# Mutating a nanobody against DNA topoisomerase IV

The target was DNA topoisomerase IV from Bacteroidota, possibly a single domain of it.

Target sequence: MRFFYLLLLLTLLSCYSTTRNCKDFKTGEFYSEVIIGDVLYKSTFSRSKNLQVEIYNKKTDSSQLRWINDCEVVFKTINPKNMAEQKDIHLKILTTTDSSYTYEYSYVGEIKKQKGIAYRVK

Starting nanobody, numbered sequentially along the chain: QLQLVESGGGLVQAGGSLRLSCTASGSVILMGWFRQGPGKEREFVAYINFDDGSIYYADSVKGRFTISRDNAKNTLYLQMNSLKSEDTAVYYCAAVERRAPFPFRVWGKGTRVTVSS

Co-folded model of the target and the binder:
């Protein structure tokens, strides 16, 4: 298994000026990756102006989006299935390239942030 | 918010066995165990993918530790056999919460395992 692809990508981002072009990521089709131990977890989603639809393991989840500014957005789950899904999520885009962005997110009202990276499919 | 509650830690003699449990309060994608020995960085031990059932172990525990789950109780187990002094650590349950659109990584408070010679 190759953590080096993510390390190499981070190295390339370190070579760039940290210019955010968050508007390019308000719509489109994307996937994101999360590494836990040595295992890569991957999900795909589509985003429009006020809606994100995520597909994982043949299940579909939808969120209403409210952009606070070009780089920050709040997600509200549509038809929440449990108490965790009733809490909104705040996401902030941290860095961008032409085809990817890094971000941090948390439940609204919580201080601890988690981070991720997403890649444009098309 | 996903909650993880560990139990089963304690003092055990080298060569002995111990079983850890971790119960999750909600839906998870992955659950597993990490450990942190004295003065060491946290290291991966084992995990299970709740969607496809695949299991992964760190090389240091293969053949001695077995991870398993009880879906009805939303509970993860770690059976630790042939324990060695280097297995002494705080063992943390960890999970990836099933929460669209983002996975939330969640840590338990940990349970201490001490292996005496």
């Amino acid at each position: 298994m190759r953590f080096f692809y993510l390390l190499l990508l981070l190295t390339l981002l370190s070579c760039y000026s940290t210019t955010r072009n968050c508007k390019d990521f308000k719509t489109g089709e994307f996937y994101s990756e999360v590494i836990i131990g040595d295992v890569l977890y991957k999900s795909t989603f589509s985003r429009s102006k006020n809606l994100q639809v995520e597909i994982y393991n043949k299940k579909t989840d939808s969120s209403q989006l409210r952009w606070i500014n070009d780089c920050e957005v709040v997600f509200k789950t549509i038809n929440p299935k449990n108490m965790a899904e009733q809490k909104d999520i705040h996401l902030k885009i941290l860095t961008t390239t032409d085809s990817s962005y890094t971000y941090e997110y948390s439940y609204v009202g919580e201080i601890k942030k988690q981070k991720g990276i997403a890649y444009r499919v098309k | 918010q996903l909650q993880l509650v560990e139990s089963g830690g304690g003092l055990v003699q080298a060569g002995g066995s111990l079983r850890l449990s971790c119960t999750a309060s909600g839906s998870v994608i992955l659950m597993g165990w990490f450990r942190q020995g004295p003065g060491k960085e946290r290291e991966f031990v084992a995990y299970i993918n709740f969607d496809d059932g695949s299991i992964y172990y760190a090389d240091s525990v293969k053949g001695r530790f077995t991870i398993s789950r009880d879906n009805a109780k939303n509970t993860l187990y770690l059976q630790m056999n042939s324990l060695k002094s280097e297995d002494t650590a705080v063992y943390y349950c960890a999970a990836v919460e099933r929460r669209a659109p983002f996975p939330f990584r969640v840590w338990g408070k940990g349970t201490r395992v001490t292996v005496s010679s």

All structures, and every gain, loss or tie described here, were computed rather than measured.

## F104N

Following F104N, the complex was predicted to be less stable than with the starting nanobody, which remained the working design. Binder Phe104 had packed against target Ile89, Tyr105, Ser106, Tyr107 and Gln114. The variant had no reliable pose, but a small, polar asparagine probably could not cover this largely hydrophobic stretch of strands.

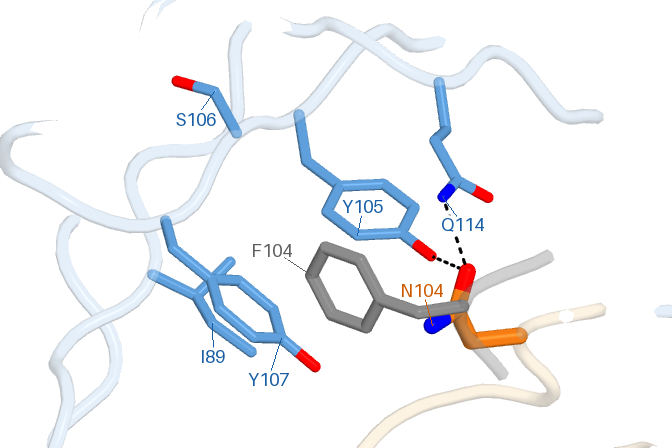
F104N, with the old side chain in gray, the new one in orange, and target residues including Ile89, Tyr105 and Tyr107 in blue. Dashes in these pictures mark polar contacts in a single prediction; only those that persist from model to model count as bonds in the text.

## F104L

Carrying F104L, the modelled complex appeared less stable than the working design, and the mutation was dropped. Its placement was uncertain too. Since leucine is nonpolar, the result suggested that the target tyrosines favored the size and flat shape of phenylalanine as well as its hydrophobicity.

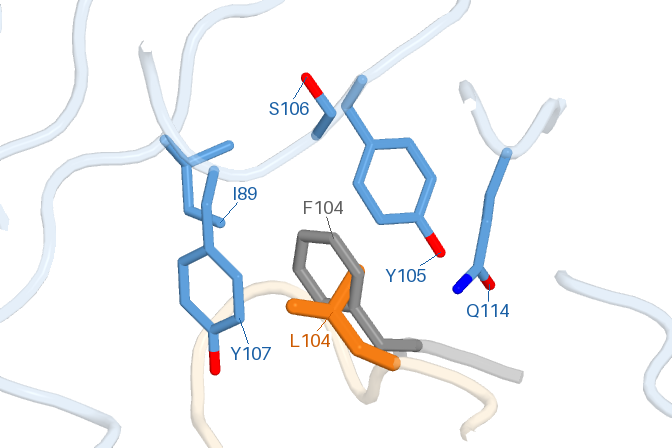
F104L beside target Ile89, Tyr105 and Tyr107.

## Y47H

Y47H yielded a binder predicted to grip the target about as firmly as the working design, and was not adopted. Binder Tyr47 had rested on target Val39, whereas histidine only grazed target Asp38. Elsewhere, binder Pro103 gained contact with target Ile36, and binder Arg105 lost its backbone hydrogen bond to target Gln114. These changes may have roughly cancelled.

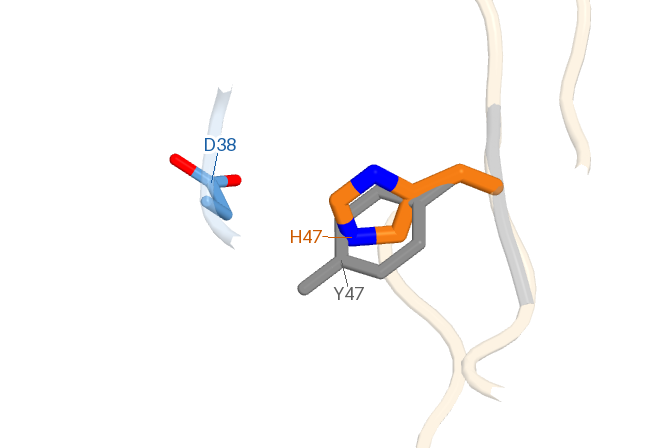
Y47H near target Asp38, with the old binder overlaid on the new pose.

## P101F + P103L + R105T

Per the model, binding after P101F + P103L + R105T moved neither clearly up nor down, so the working design stood. Binder Phe101 kept proline's contact with target Phe75, added Phe45, Gln52, Glu54 and Tyr103, and made a backbone hydrogen bond to Glu54. Binder Leu103 preserved the contacts with target Val34 and Tyr105. Binder Thr105, however, gave up arginine's packing on target Val34 and Ile36 and merely brushed Gln114, perhaps offsetting the gains.

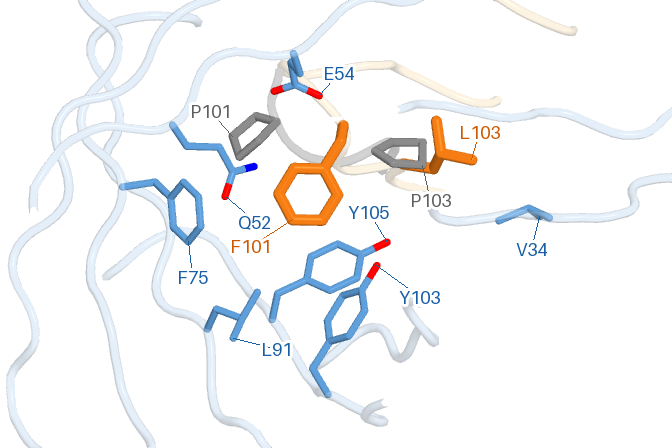
P101F and P103L among target Val34, Glu54, Phe75 and Tyr105.

## L30V + R99K + P101L

Judged against the working design, L30V + R99K + P101L conferred diminished predicted binding and was set aside. Binder Arg99 had hydrogen-bonded to target Thr77 and the backbone of Ala84 and Lys87; lysine kept only packing on Ala84 and Tyr107. Shortening binder Leu30 removed its contact with target Ile36. Binder Leu101 newly reached target Glu54 and Ser63, apparently too little to compensate.

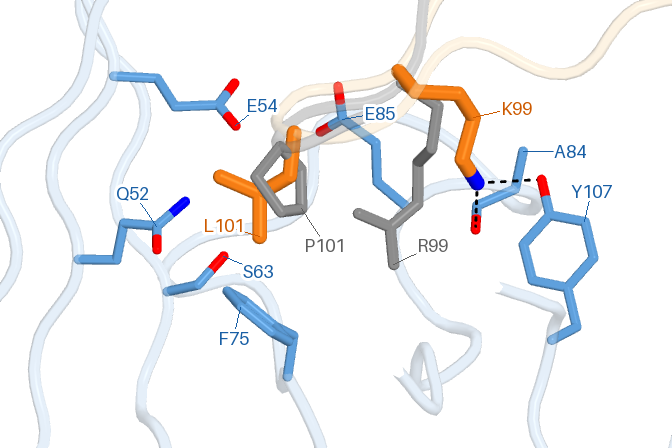
R99K and P101L with target Glu54, Phe75, Ala84 and Tyr107.

## Y47N + P101L + F102I

Y47N + P101L + F102I versus the working design: far weaker in the prediction, and discarded. Binder Phe102 had sat among target Phe75, Ile89, Leu91, Tyr103 and Tyr105. A beta-branched isoleucine might fit that hydrophobic cluster poorly, but with simultaneous mutations and no dependable pose, the cause stayed open.

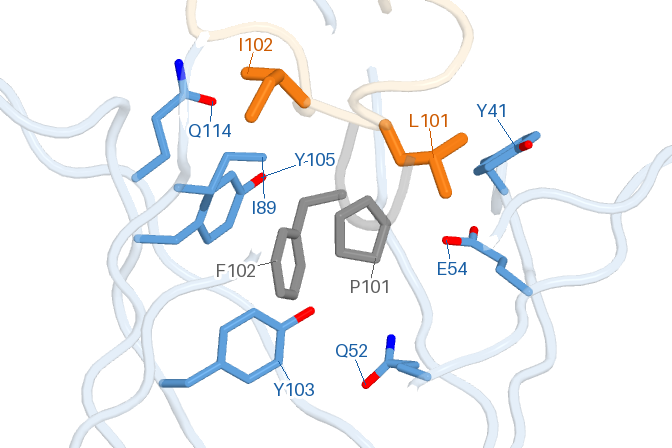
F102I and P101L overlaid on the earlier pose, near target Glu54, Ile89 and Tyr103.

## Y56F + R99K + A100S

Following Y56F + R99K + A100S, the computed complex was less stable, and the working design was retained. Binder Phe56 reached target Val39, where tyrosine had made no lasting contact, and binder Ser100 lay against target Asp61 as alanine had. Binder Lys99 kept the bonds to the target backbone but lost the bond to Thr77 and the packing on Ala84 and Glu85, a plausible source of the decline.

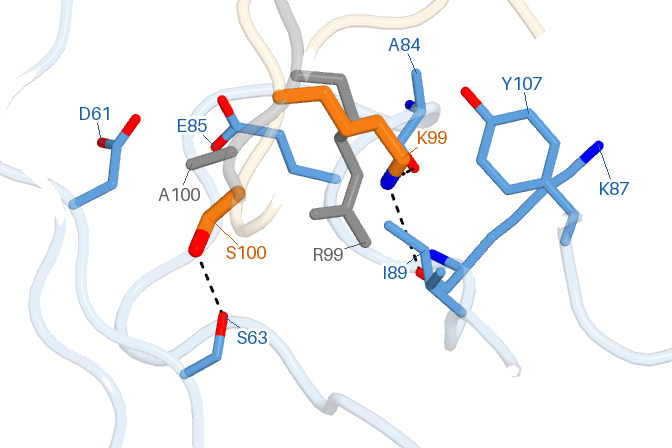
R99K and A100S with target Asp61, Ala84, Lys87 and Tyr107.

## F104W

Carrying F104W, the predicted complex appeared less stable than the working design, so phenylalanine stayed. Tryptophan still lay on target Tyr105, Ser106, Tyr107 and Gln114 and extended to Lys112 and Lys113, but it left Ile89. Exchanging a hydrophobic partner for flexible lysines was probably a poor trade.

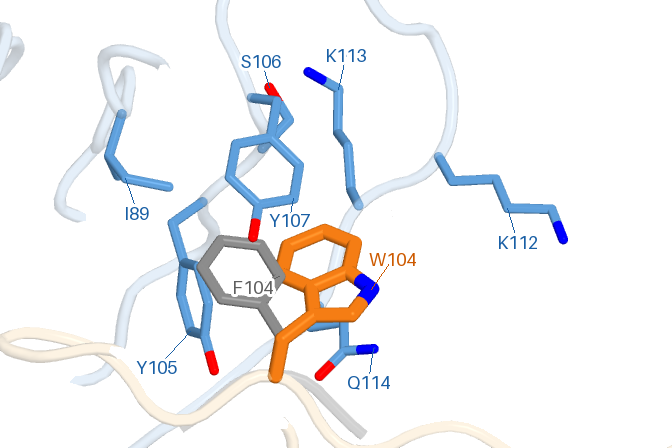
F104W with target Ile89, Tyr107, Lys112 and Lys113.

## R99K

R99K alone yielded a binder expected to grip less firmly than the working design, and was rejected. Lysine hydrogen-bonded to target Thr77 and the backbone of Glu85 and Lys87, but no longer touched Ala84. Binder Pro101 also moved from target Phe75 to Glu54, and binder Arg105 lost its bond to target Gln114. Positive charge seemed insufficient: arginine's broad guanidinium group may have held the whole loop in a better position.

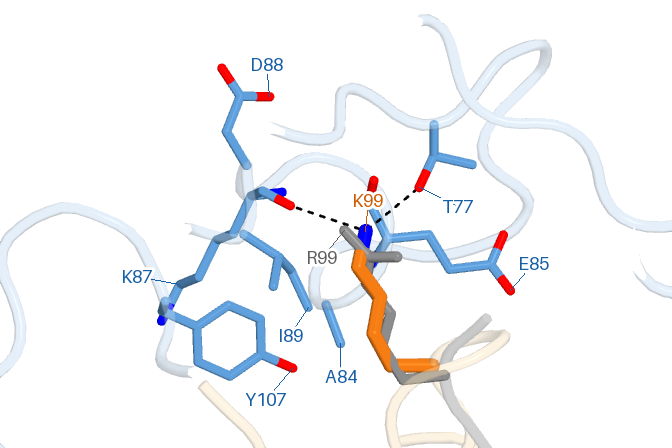
R99K beside target Thr77, Ala84, Glu85 and Lys87.

## F104R

Per the model, binding after F104R moved downward, leaving the working design unchanged. No trustworthy pose emerged. A flexible, charged side chain was presumably a poor substitute for the phenyl ring against target Ile89, Tyr105 and Tyr107.

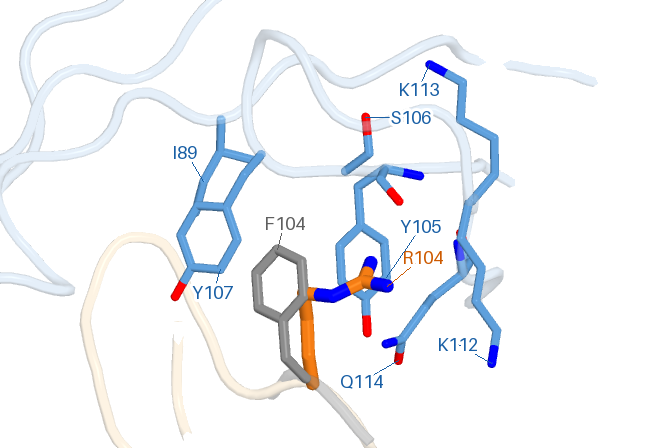
F104R overlaid on the earlier pose, near target Ile89, Tyr105 and Tyr107.

## R99H + F102R + F104E

Judged against the working design, R99H + F102R + F104E greatly diminished predicted binding and was abandoned. The variant could not be placed with confidence. It removed the binder arginine that had bonded to target Thr77 and put charges where both phenylalanines had met target Ile89 and Tyr105. Burying those charges would probably be costly, although the individual effects could not be separated.

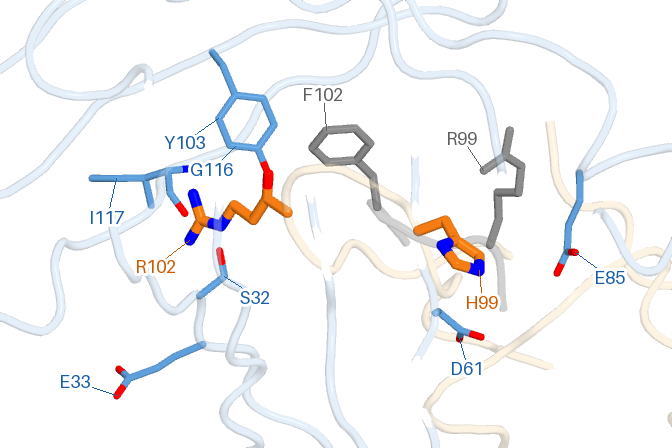
R99H and F102R with target Glu33, Asp61, Glu85 and Tyr103.

## V28A + V96T + A100K

V28A + V96T + A100K versus the working design: weaker as modelled, and not kept. Binder position 28 had no persistent contact before or after. Binder Thr96 lost valine's packing on target Ile36, while Lys100 left target Asp61 and only skimmed Tyr41 and Ser43. The pose shifted, breaking the hydrogen bonds from binder Glu97 to target Tyr107 and from binder Arg99 to target Thr77. Lysine may have been too long for alanine's place.

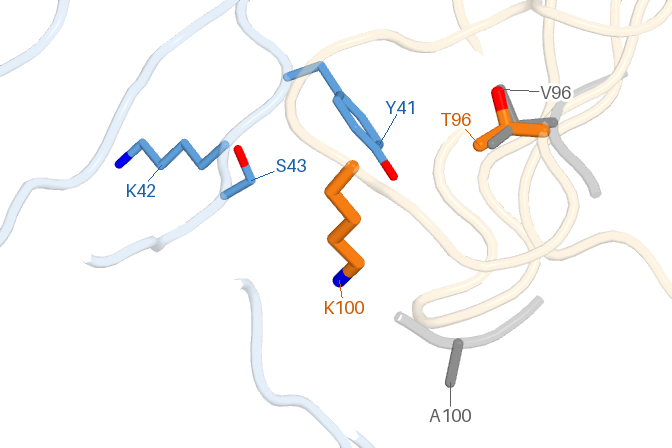
A100K and V96T with target Tyr41, Lys42 and Ser43, the old binder overlaid on the new pose.

## D51H + A100R + F104L

Following D51H + A100R + F104L, the complex was predicted to be far less stable, and the working design stood. There was no reliable pose to interpret. F104L had already been unfavorable alone, and a bulky arginine where binder Ala100 had met target Asp61 may have added crowding. Binder Asp51 had only lightly touched target Tyr56 and Asn57.

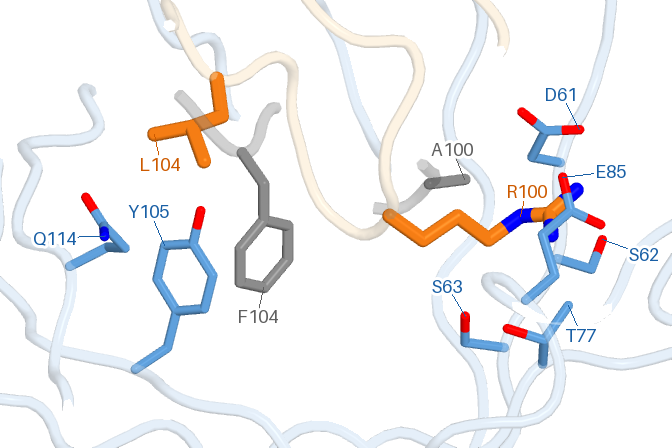
A100R and F104L with target Asp61, Thr77, Tyr105 and Gln114.

## P103W

Carrying P103W, the modelled complex appeared more stable, and this variant became the working design. Tryptophan kept proline's packing on target Val34 and its backbone hydrogen bond to Tyr105, while reaching target Ile36, Tyr41 and Tyr56. The large indole probably covered a hydrophobic, aromatic patch that proline, and the earlier leucine, had left mostly open. Nearby, binder Leu30 replaced Ile29 against target Tyr41. Binder Tyr47 replaced Val96 against target Ile36 and also bonded to that residue's backbone.

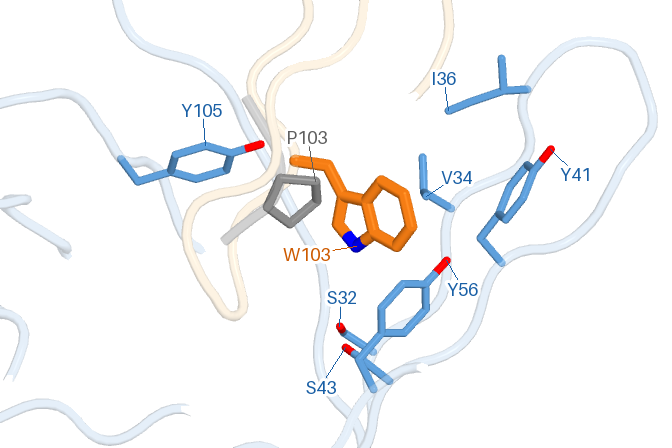
P103W among target Val34, Ile36, Tyr41 and Tyr56.

## N49D + D51L + F102L

N49D + D51L + F102L yielded a binder predicted to grip more firmly than the working design, and all three were carried forward with P103W. Binder Asp49 kept asparagine's hydrogen bond to target Tyr41 and added packing there, as did binder Tyr47. Binder Leu51 exchanged a hydrogen bond to target Asn57 for packing on target Tyr56 and Asn57. Binder Leu102 lost target Leu91 but stayed against Phe75, Ile89, Tyr103 and Tyr105, so an aromatic ring seemed dispensable there. Closer packing around target Tyr41 and Tyr56 might explain the gain, but no mutation was tested alone.

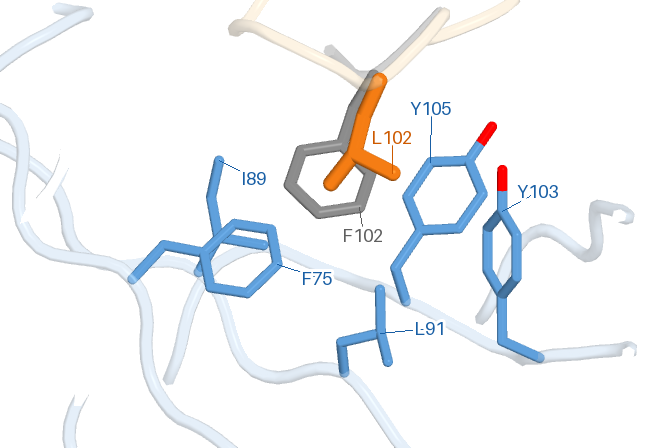
F102L among target Phe75, Ile89, Leu91, Tyr103 and Tyr105.

## R99E

Per the model, binding after R99E moved sharply downward from the working design, and arginine was retained. It had bonded to target Thr77 and the backbone of Ala84, Glu85 and Lys87. The variant's pose was unresolved, but glutamate cannot donate hydrogen bonds to backbone carbonyls through its charged side chain, and target Glu85 may have repelled it.

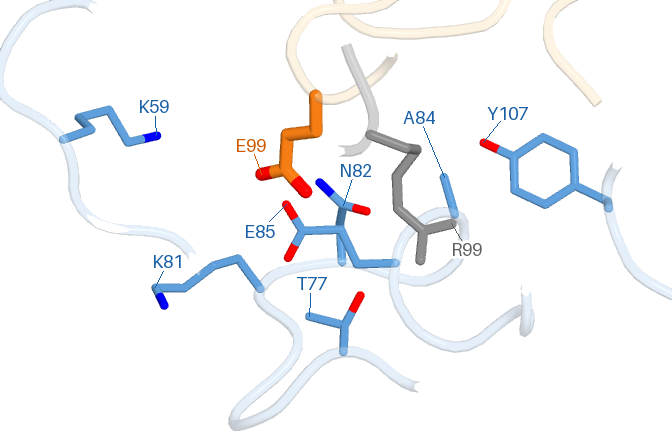
R99E overlaid on the earlier pose, near target Thr77, Ala84 and Glu85.

## R105E

Judged against the working design, R105E conferred improved predicted binding and was adopted. The local contact did not explain this, since both residues made the same backbone hydrogen bond to target Gln114.

The pose shifted, however. Binder Arg98 now bonded to target Thr77 and the Ala84 backbone, while binder Arg99 moved to target Ser43 and the Lys42 backbone. Binder Glu97 gained packing on target Ala84, and binder Leu30 and Leu51 lost theirs on target Ile36 and on Tyr56 and Asn57, respectively. The benefit may have come from engaging both arginines.

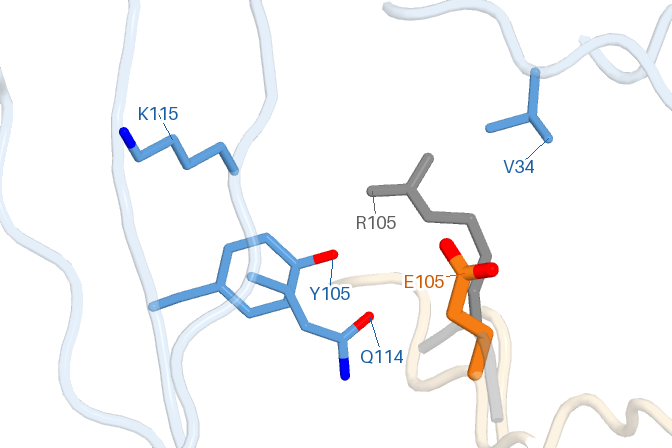
R105E near target Val34, Tyr105, Gln114 and Lys115.

## D49S + L102I + F104Y

D49S + L102I + F104Y versus the working design: far weaker by prediction, and discarded. No credible pose was found. Serine may have been too short to replace binder Asp49's bond to target Tyr41, isoleucine may have fitted poorly against target Leu91, Tyr103 and Tyr105, and tyrosine added a hydroxyl to a ring that had packed on target Ile89. Any of these could have contributed.

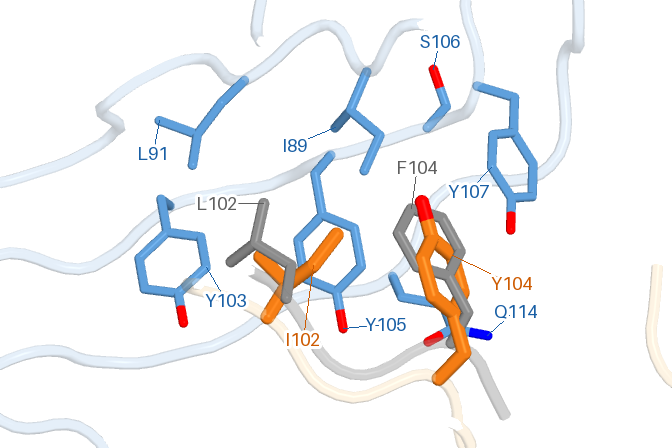
F104Y and L102I with target Ile89, Leu91, Tyr105 and Tyr107.

## A100L + P101L + W103L

Following A100L + P101L + W103L, the computed complex was far less stable, and the working design was kept. Binder Leu103 held target Val34 and the bond to Tyr105 but lost Ile36 and Tyr41. Binder Leu101 left target Phe75 and Ile89 for Phe45 and Glu54, and binder Leu100 exchanged target Tyr56 for Glu54. The pose moved, and binder Arg99 lost its bonds to target Lys42 and Ser43. Losing both the indole's coverage and proline's rigidity may have unseated the loop.

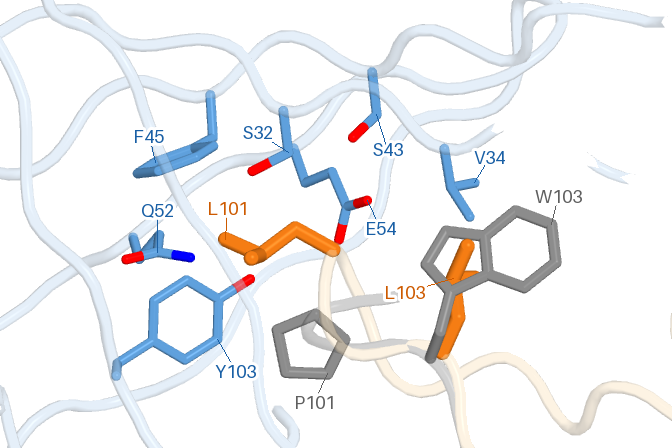
P101L and W103L with target Val34, Ser43, Phe45 and Glu54.

## The final design and what the target favored

The best design carried N49D + D51L + F102L + P103W + R105E. It was predicted to bind far better than the starting nanobody, with a confidently modelled interface.

Final sequence: QLQLVESGGGLVQAGGSLRLSCTASGSVILMGWFRQGPGKEREFVAYIDFLDGSIYYADSVKGRFTISRDNAKNTLYLQMNSLKSEDTAVYYCAAVERRAPLWFEVWGKGTRVTVSS

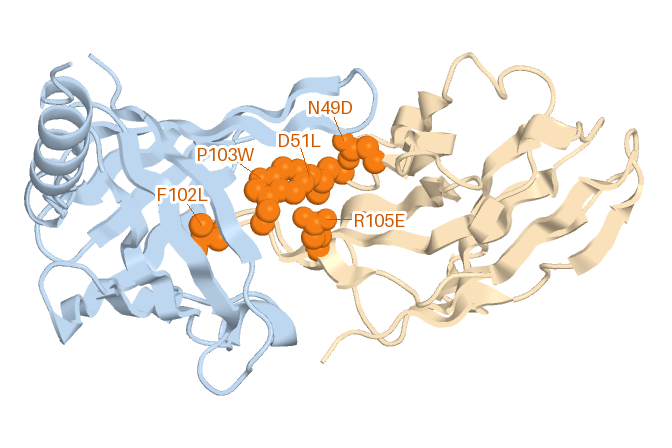
The final complex, with the target in pale blue, the binder in pale orange and the side chains that differ from the start as orange spheres.

The predictions favored an interface carried by binder residues 97 to 105, with a hydrophobic center lying on the target's strands. Phenylalanine at 104 suited target Ile89, Tyr105 and Tyr107 better than any replacement tried alone, and tryptophan at 103 spanned target Val34, Ile36 and Tyr41. Beside them, leucine or phenylalanine at 102 fitted against target Tyr103 and Tyr105, proline at 101 met target Phe75, and a small alanine at 100 met target Asp61.

Around this center, the predictions favored polar anchors. Binder Arg98 engaged target Thr77 and Ala84, binder Arg99 engaged target Lys42 and Ser43, and binder Glu97 formed a salt bridge with target Lys87 and a hydrogen bond to Tyr107. Binder Tyr47 and Asp49 both bonded to target Tyr41. Glutamate was preferred over arginine at binder position 105, possibly through its effect on the pose.

The predictions argued against replacing binder Phe104, even with leucine or tryptophan, and against lysine or glutamate at 99, at least in the earlier pose. Long side chains at 100, leucine at 101 and isoleucine at 102 appeared only in unfavorable combinations, so they called for caution, although their separate effects remained unknown.